The target is the large subunit of molybdopterin synthase from Clostridiales Family XVII. Incertae Sedis.

Target sequence: MKRYALVREPIRVEACLEDIQDPACGGQALFLGTVRNEFEGRPTRGLFYDAYPALAEKELARIGAELEAEFGVRNWVLVHRVGELAVGEVSVVVAVSAPHREAAFAACRAGIDRIKARVPIWKKELWADGGARWHDEPPAR

Starting minibinder sequence: MIEVFKNEKILENGIEVTAVRYDEETGKYEVLQADGKKTARVMDADELKEFLEENKDKLDPENIEKGYKFIEEQ

Predicted complex (target, then binder):
Amino acid sequence: MKRYALVREPIRVEACLEDIQDPACGGQALFLGTVRNEFEGRPTRGLFYDAYPALAEKELARIGAELEAEFGVRNWVLVHRVGELAVGEVSVVVAVSAPHREAAFAACRAGIDRIKARVPIWKKELWADGGARWHDEPPAR
Amino acid sequence: MIEVFKNEKILENGIEVTAVRYDEETGKYEVLQADGKKTARVMDADELKEFLEENKDKLDPENIEKGYKFIEEQ
């Protein structure tokens, strides 16, 4: 299966894994991004993910097509959660299957790197003691 | 949050977006970009004016105008 989505509900990771099952594929790779309890040594209670859904979905679809063309994956799933996430929740899934493991690993790595670089999804750190900061915000002067 | 403008370019090999939003509670602007790199910043009005001037050749003129008018109206 070839699927991309932005979702507000918890990502169904087992469903993502089922979607890449293929008798012709001997290699599968799964990346899970999860919300940590700290950033730069400061405790967090969660993250907020904001996006422009229509543009984000177009970029996810393009990335999926690139993974097919460049690595020969037969199946791919690219799902990103948006809104407020608590510590330990899954924010992103990249799942791929290919005939062999080398292509599966390479495609999975490229998939997450390209999502982080190109997809218009931004994350805001939610501090444990209150307040928030966008992840790429420059330090205050 | 009030959207001040959203500048979108759909390219053959990707997208570019700059979005400016106003936070009524803080009086500051959130500036979100995806244009080869992703950034997210919080700016006051003076910082946003500098940003608009520095980016006037990159962003659509109507969005630059929306930015200046919104700042003036606050």
């Amino acid at each position: 299966m070839k699927r991309y989505a932005l979702v507000r509900e918890p990502i169904r990771v087992e469903a993502c894994l089922e979607d890449i099952q293929d008798p012709a594929c001997g290699g599968q790779a799964l990346f899970l991004g999860t919300v940590r309890n700290e950033f730069e040594g400061r405790p967090t209670r969660g993250l907020f993910y904001d996006a422009y859904p229509a543009l984000a979905e177009k970029e996810l679809a393009r990335i999926g097509a690139e993974l097919e063309a460049e690595f020969g994956v037969r199946n791919w799933v690219l799902v990103h959660r948006v809104g407020e996430l608590a510590v330990g929740e899954v924010s992103v899934v990249v799942a791929v299957s290919a005939p062999h493991r080398e292509a599966a690993f390479a495609a999975c790595r490229a998939g997450i790197d390209r999502i982080k670089a190109r997809v218009p999804i931004w994350k805001k750190e939610l501090w444990a003691d209150g307040g928030a900061r966008w992840h790429d915000e420059p330090p205050a002067r | 949050m009030i959207e001040v403008f959203k500048n979108e370019k759909i390219l053959e090999n990707g997208i570019e977006v700059t979005a400016v939003r106003y936070d009524e509670e803080t009086g500051k602007y959130e500036v979100l970009q995806a244009d080869g790199k992703k950034t997210a910043r919080v700016m006051d009005a003076d910082e946003l004016k500098e940003f608009l001037e520095e980016n006037k050749d990159k962003l659509d003129p109507e969005n630059i105008e929306k930015g200046y008018k919104f700042i003036e109206e606050q």

All structures and binding changes described here are computational predictions, not laboratory measurements.

## Round 1

The binder bearing V42K is predicted to perform like the starting design, which remains the incumbent. On strand 4, valine rests against target E137, whereas lysine only grazes it despite their opposite charges.

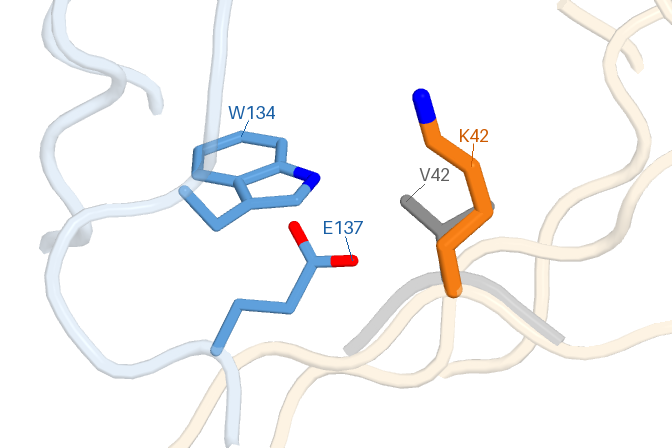
V42K beside target W134 and E137, with the old side chain gray, the new one orange and target residues blue. Only one of the repeated predictions is pictured each time, with dashes for its possible hydrogen bonds; the discussion ignores those that don't recur across predictions.

## Round 2

Given I10E and K38Q, the binder is expected to bind more readily, and both mutations are kept. On strand 1, isoleucine hardly reaches target K58, while glutamate forms salt bridges with K58 and R62. On strand 4, glutamine retains lysine's hydrogen bonds to the target backbone at K116 and V119, loses that to I121, and shifts its packing from K116 and A117 to V119 and W122. Either mutation could contribute.

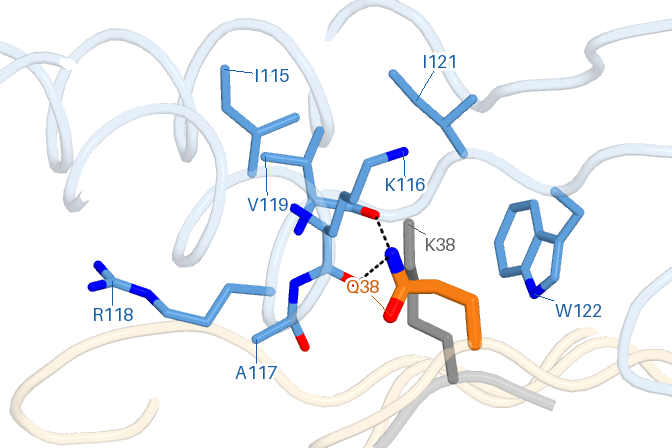
K38Q among target I115 to V119, I121 and W122.

## Round 3

With T39V and E47Q in place, modelled engagement is far worse than the incumbent's, and no reliable binding arrangement emerges. Binder T39, on strand 4, had a backbone hydrogen bond to target W122 and touched P138; binder E47, on helix 1, had no stable contact. Valine can make the same backbone bond, so the contacts leave the loss unexplained.

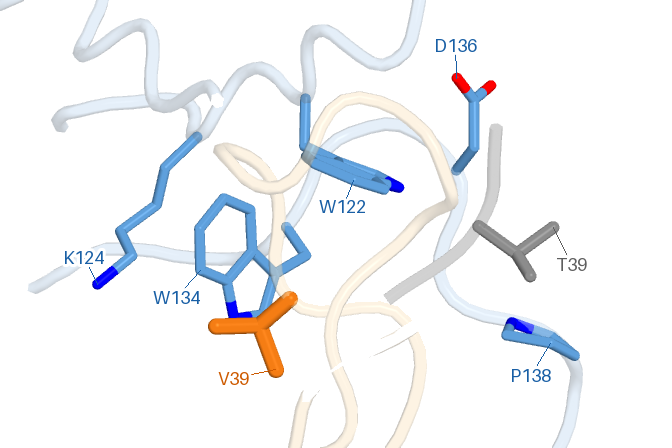
T39V, superimposed on the incumbent's pose, near target W122, D136 and P138.

## Round 4

The binder bearing E10M and Q38F is predicted to underperform the incumbent severely and cannot be placed with confidence. Methionine lacks the charge that paired with target K58 and R62, and the phenylalanine side chain cannot hydrogen-bond to the target backbone. Both losses plausibly matter.

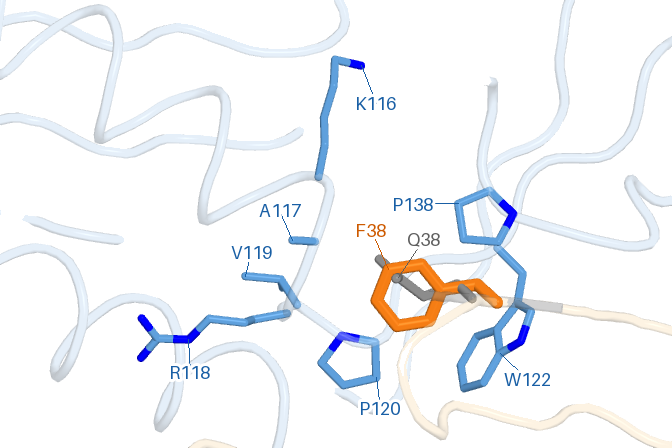
Q38F near target K116 to P120 and W122.

## Round 5

Given V17F and V42E, the binder is computed to bind more readily and becomes the incumbent. On strand 2, V17 touched only target L55, while phenylalanine also reaches Y52 and W122. Position 42 stays marginal, brushing target W134. Fuller coverage of the hydrophobic patch is the likelier explanation, although neither mutation is tested alone.

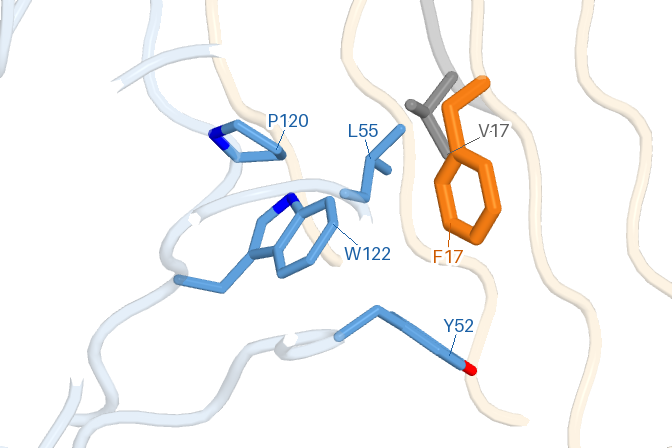
V17F with target Y52, L55, P120 and W122.

## Round 6

With A34L in place, predicted engagement is better than the incumbent's, and the mutation is carried forward. Alanine on strand 3 only skimmed target P120 and W122; leucine lies against R118, V119 and P120, probably filling unused space. Binder N13 also gains a backbone hydrogen bond to target R118.

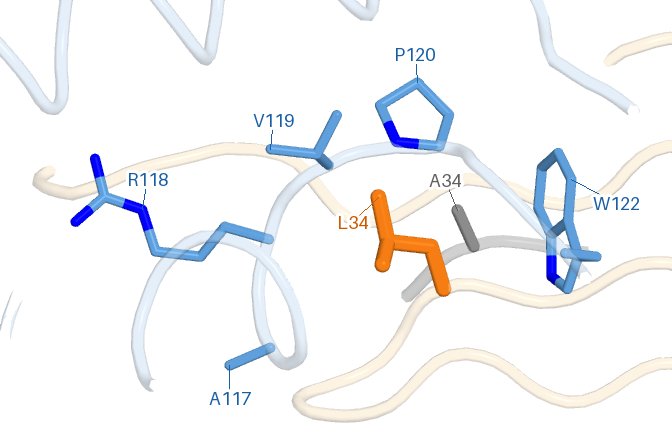
A34L beside target A117 to P120 and W122.

## Round 7

The binder bearing G36V is predicted to fall far below the incumbent, with no dependable placement. This loop glycine scarcely contacted target A117, so the cause may be a backbone shape or tight space that excludes branched valine.

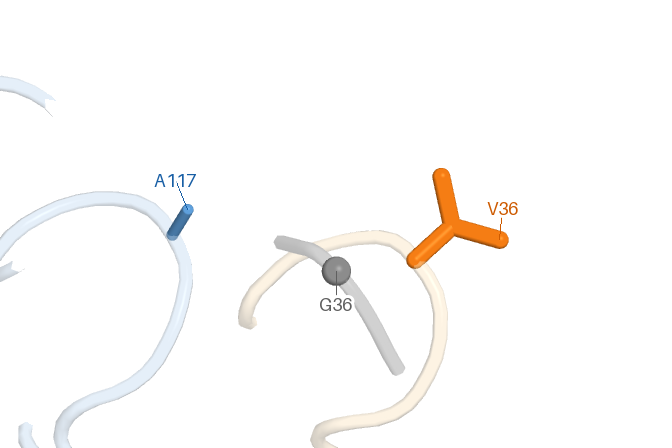
G36V near target A117.

## Round 8

Given I15N and T39F, the binder is expected to bind far less readily. On strand 2, isoleucine packed against target E59, whereas polar asparagine only brushes L55, K58 and E59. Binder F39 keeps the backbone bond to target W122 but loses threonine's contact with D136. Lost packing at either site could be responsible.

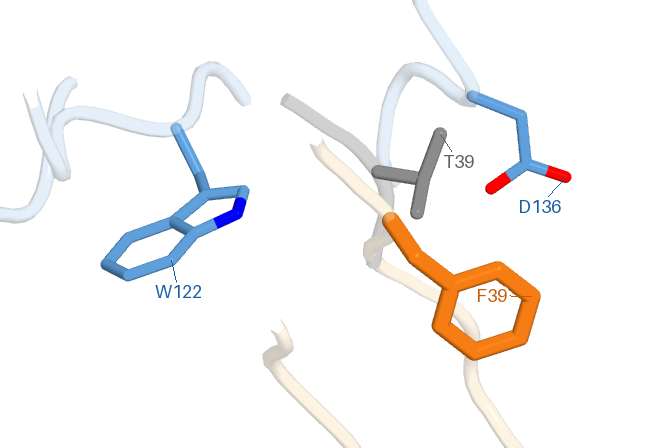
T39F with target W122 and D136.

## Round 9

With E8F and Q38F in place, modelled engagement is much worse than the incumbent's. Position 8, on strand 1, contacts target L55 either way. At position 38, hydrogen bonds to the backbone of target I115, V119 and I121 give way to packing against A117, V119 and W122, and binder L34 loses target V119 and P120. Nonpolar bulk seems a poor substitute for those bonds, though Q38F is not isolated.

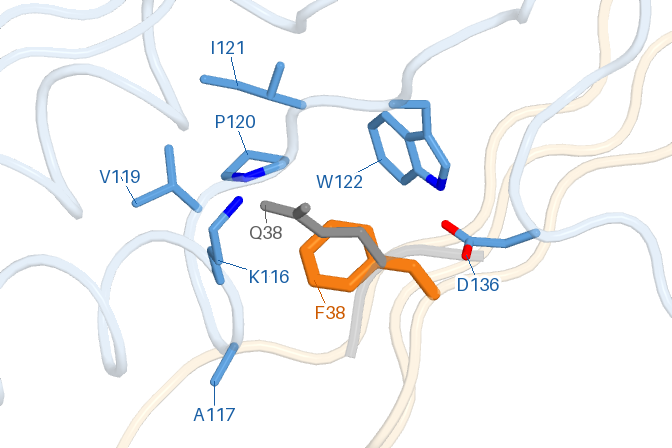
Q38F among target K116, A117 and V119 to W122.

## Round 10

The binder bearing E8R and L32I is predicted to underperform the incumbent by a wide margin. Arginine preserves contact with target L55 but brings positive charge near K58, suggesting repulsion. On strand 3, isoleucine meets target W122 as leucine did, although its different branching could also matter.

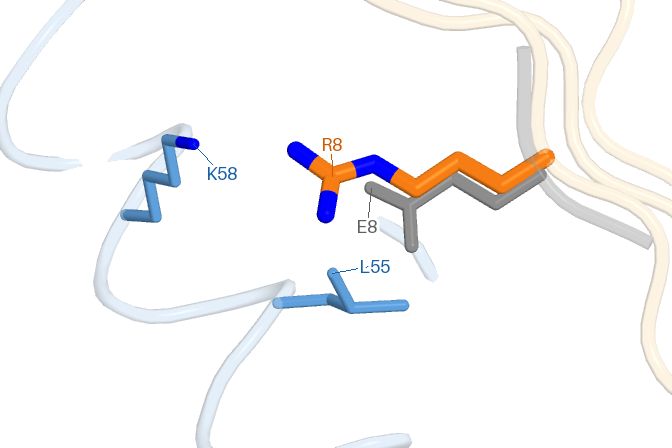
E8R beside target L55 and K58.

## Round 11

Given Q38K and E54K, the binder is computed to bind less readily. Lysine at position 38 still hydrogen-bonds to the target backbone, with K116 replacing I115 as a partner. Binder position 54, on helix 1, makes no lasting target contact in either form.

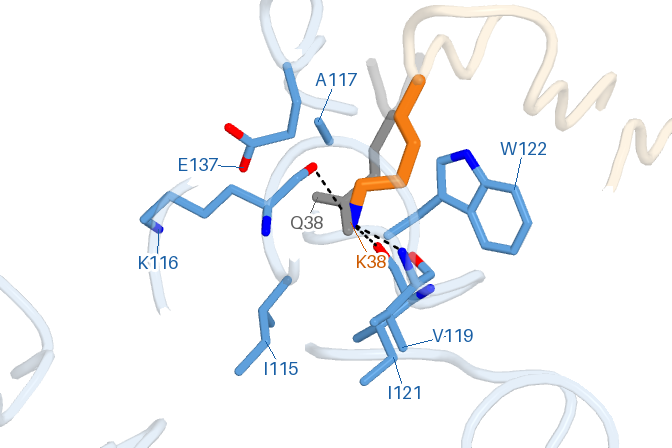
Q38K near target I115, K116, V119, I121 and W122.

## Round 12

With Q38K alone in place, predicted engagement is worse than the incumbent's, isolating a preference for glutamine. The same exchange of backbone partners occurs, and despite new contacts, binder L34 again loses target V119 and binder R41 loses target E137. The shorter, neutral amide may fit better among its neighbours.

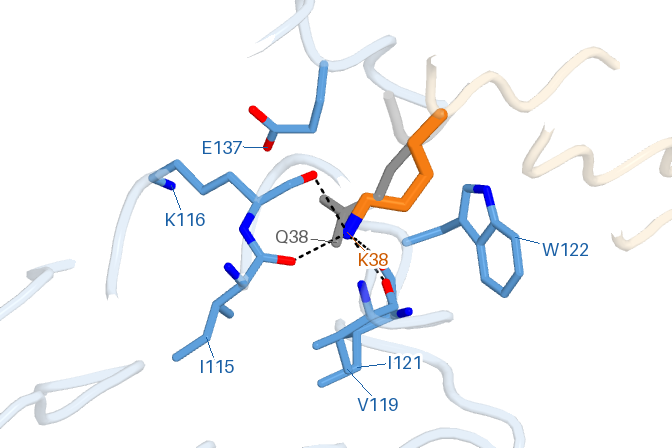
Q38K with target I115, K116, V119, I121, W122 and E137.

## Round 13

The binder bearing G36V and R41L is predicted to trail the incumbent badly, and its placement is uncertain. Binder R41, on strand 4, had rested against target E137 and P138. Because the loop mutation G36V causes a large loss alone, the effect of R41L cannot be judged.

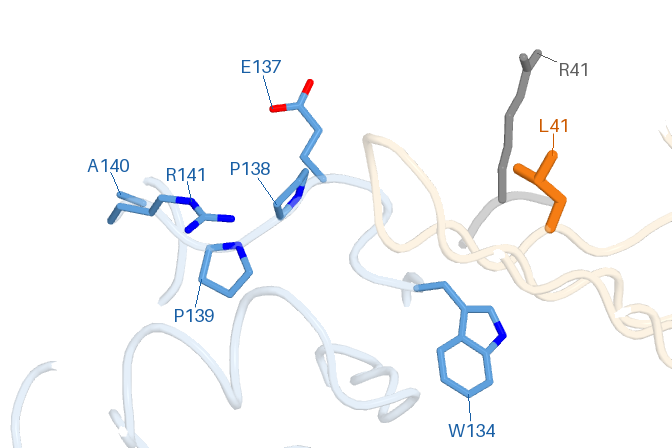
R41L near target W134 and E137 to R141.

## Round 14

Given L32Y and A40P, the binder is expected to bind far less readily, with no well-defined complex. Both original residues contacted target W122, and the alanine also met W134. Tyrosine may crowd this surface, while proline, lacking a backbone amide hydrogen, may disrupt strand 4.

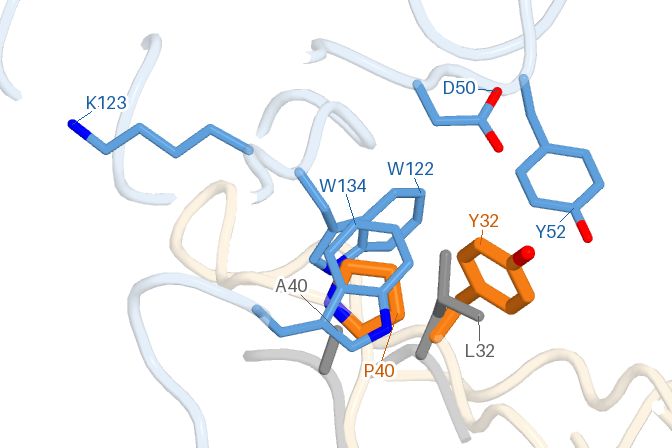
A40P and L32Y, superimposed on the incumbent's pose, near target Y52, W122 and W134.

## Round 15

With F17W in place, modelled engagement is far worse than the incumbent's. Tryptophan keeps target Y52 and W122 but loses L55. Binder K6, E8 and E10 also lose their respective contacts with target Y52, L55 and K58, suggesting that the larger ring displaces strand 1.

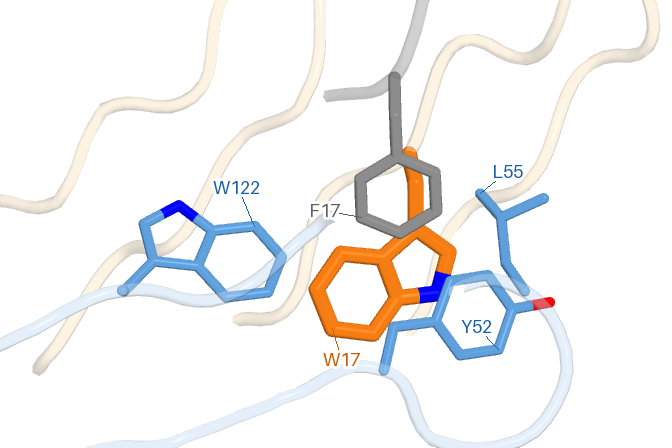
F17W with target Y52, L55 and W122.

## Round 16

The binder bearing E8V is predicted to perform like the incumbent, which is retained. Valine makes less contact with target L55 than glutamate did, while binder E3 and E30 gain hydrogen bonds to target Y52 and W134, respectively. Glutamate appears dispensable here.

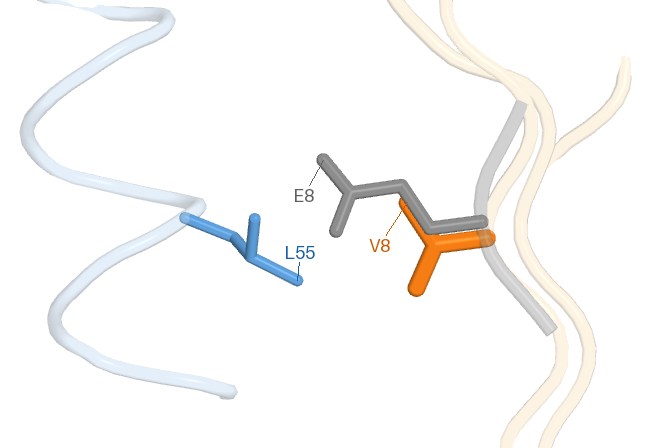
E8V beside target L55.

## Round 17

Given Q33F, the binder is expected to bind about as before, and the mutation is not adopted. This strand 3 position keeps its backbone hydrogen bond to target W122, which may explain the tolerance, even though binder L34 loses some packing.

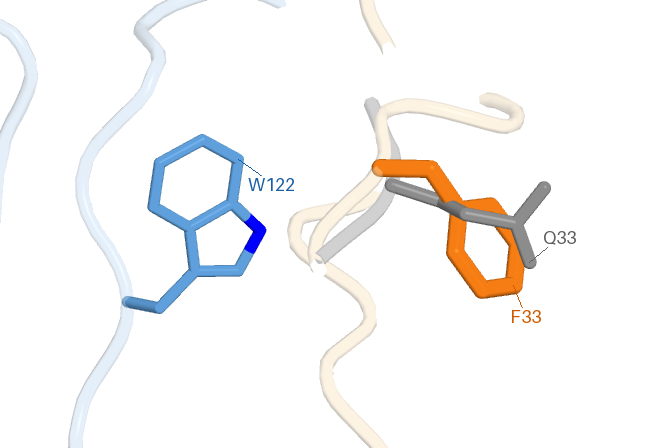
Q33F beside target W122.

## Final design

The best design is the incumbent from round 6, carrying I10E, V17F, A34L, K38Q and V42E. Its predicted binding is far better than the starting design's, and its interface is modelled with confidence.

Final sequence: MIEVFKNEKELENGIEFTAVRYDEETGKYEVLQLDGKQTAREMDADELKEFLEENKDKLDPENIEKGYKFIEEQ

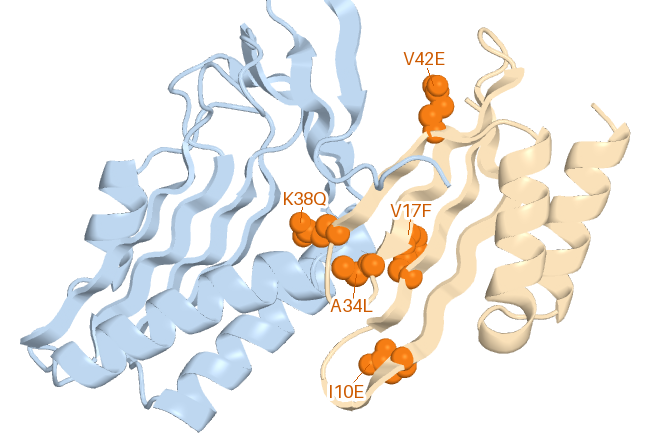
The final complex, with the target pale blue, the binder pale orange and side chains that differ from the start as orange spheres.

The predictions favor a binder whose four strands combine fitted hydrophobic packing with specific polar contacts. Position 17 suits phenylalanine, which spans target Y52, L55 and W122, and position 34 suits leucine against target R118 to P120. Position 38 prefers glutamine, hydrogen-bonded to the target backbone. Glutamate at position 10 complements target K58 and R62, although its benefit is never isolated. Binder R21 and E30 add salt bridges to target D50 and K124, binder L32 and A40 cover target W122, and binder positions 33 and 39 make backbone hydrogen bonds to that same residue.

The predictions disfavor tryptophan at binder position 17, valine in place of G36 and lysine at position 38. On the weaker evidence of paired mutations, they also argue against phenylalanine at 38, a small polar residue at 15, proline in strand 4 and positive charge near target K58.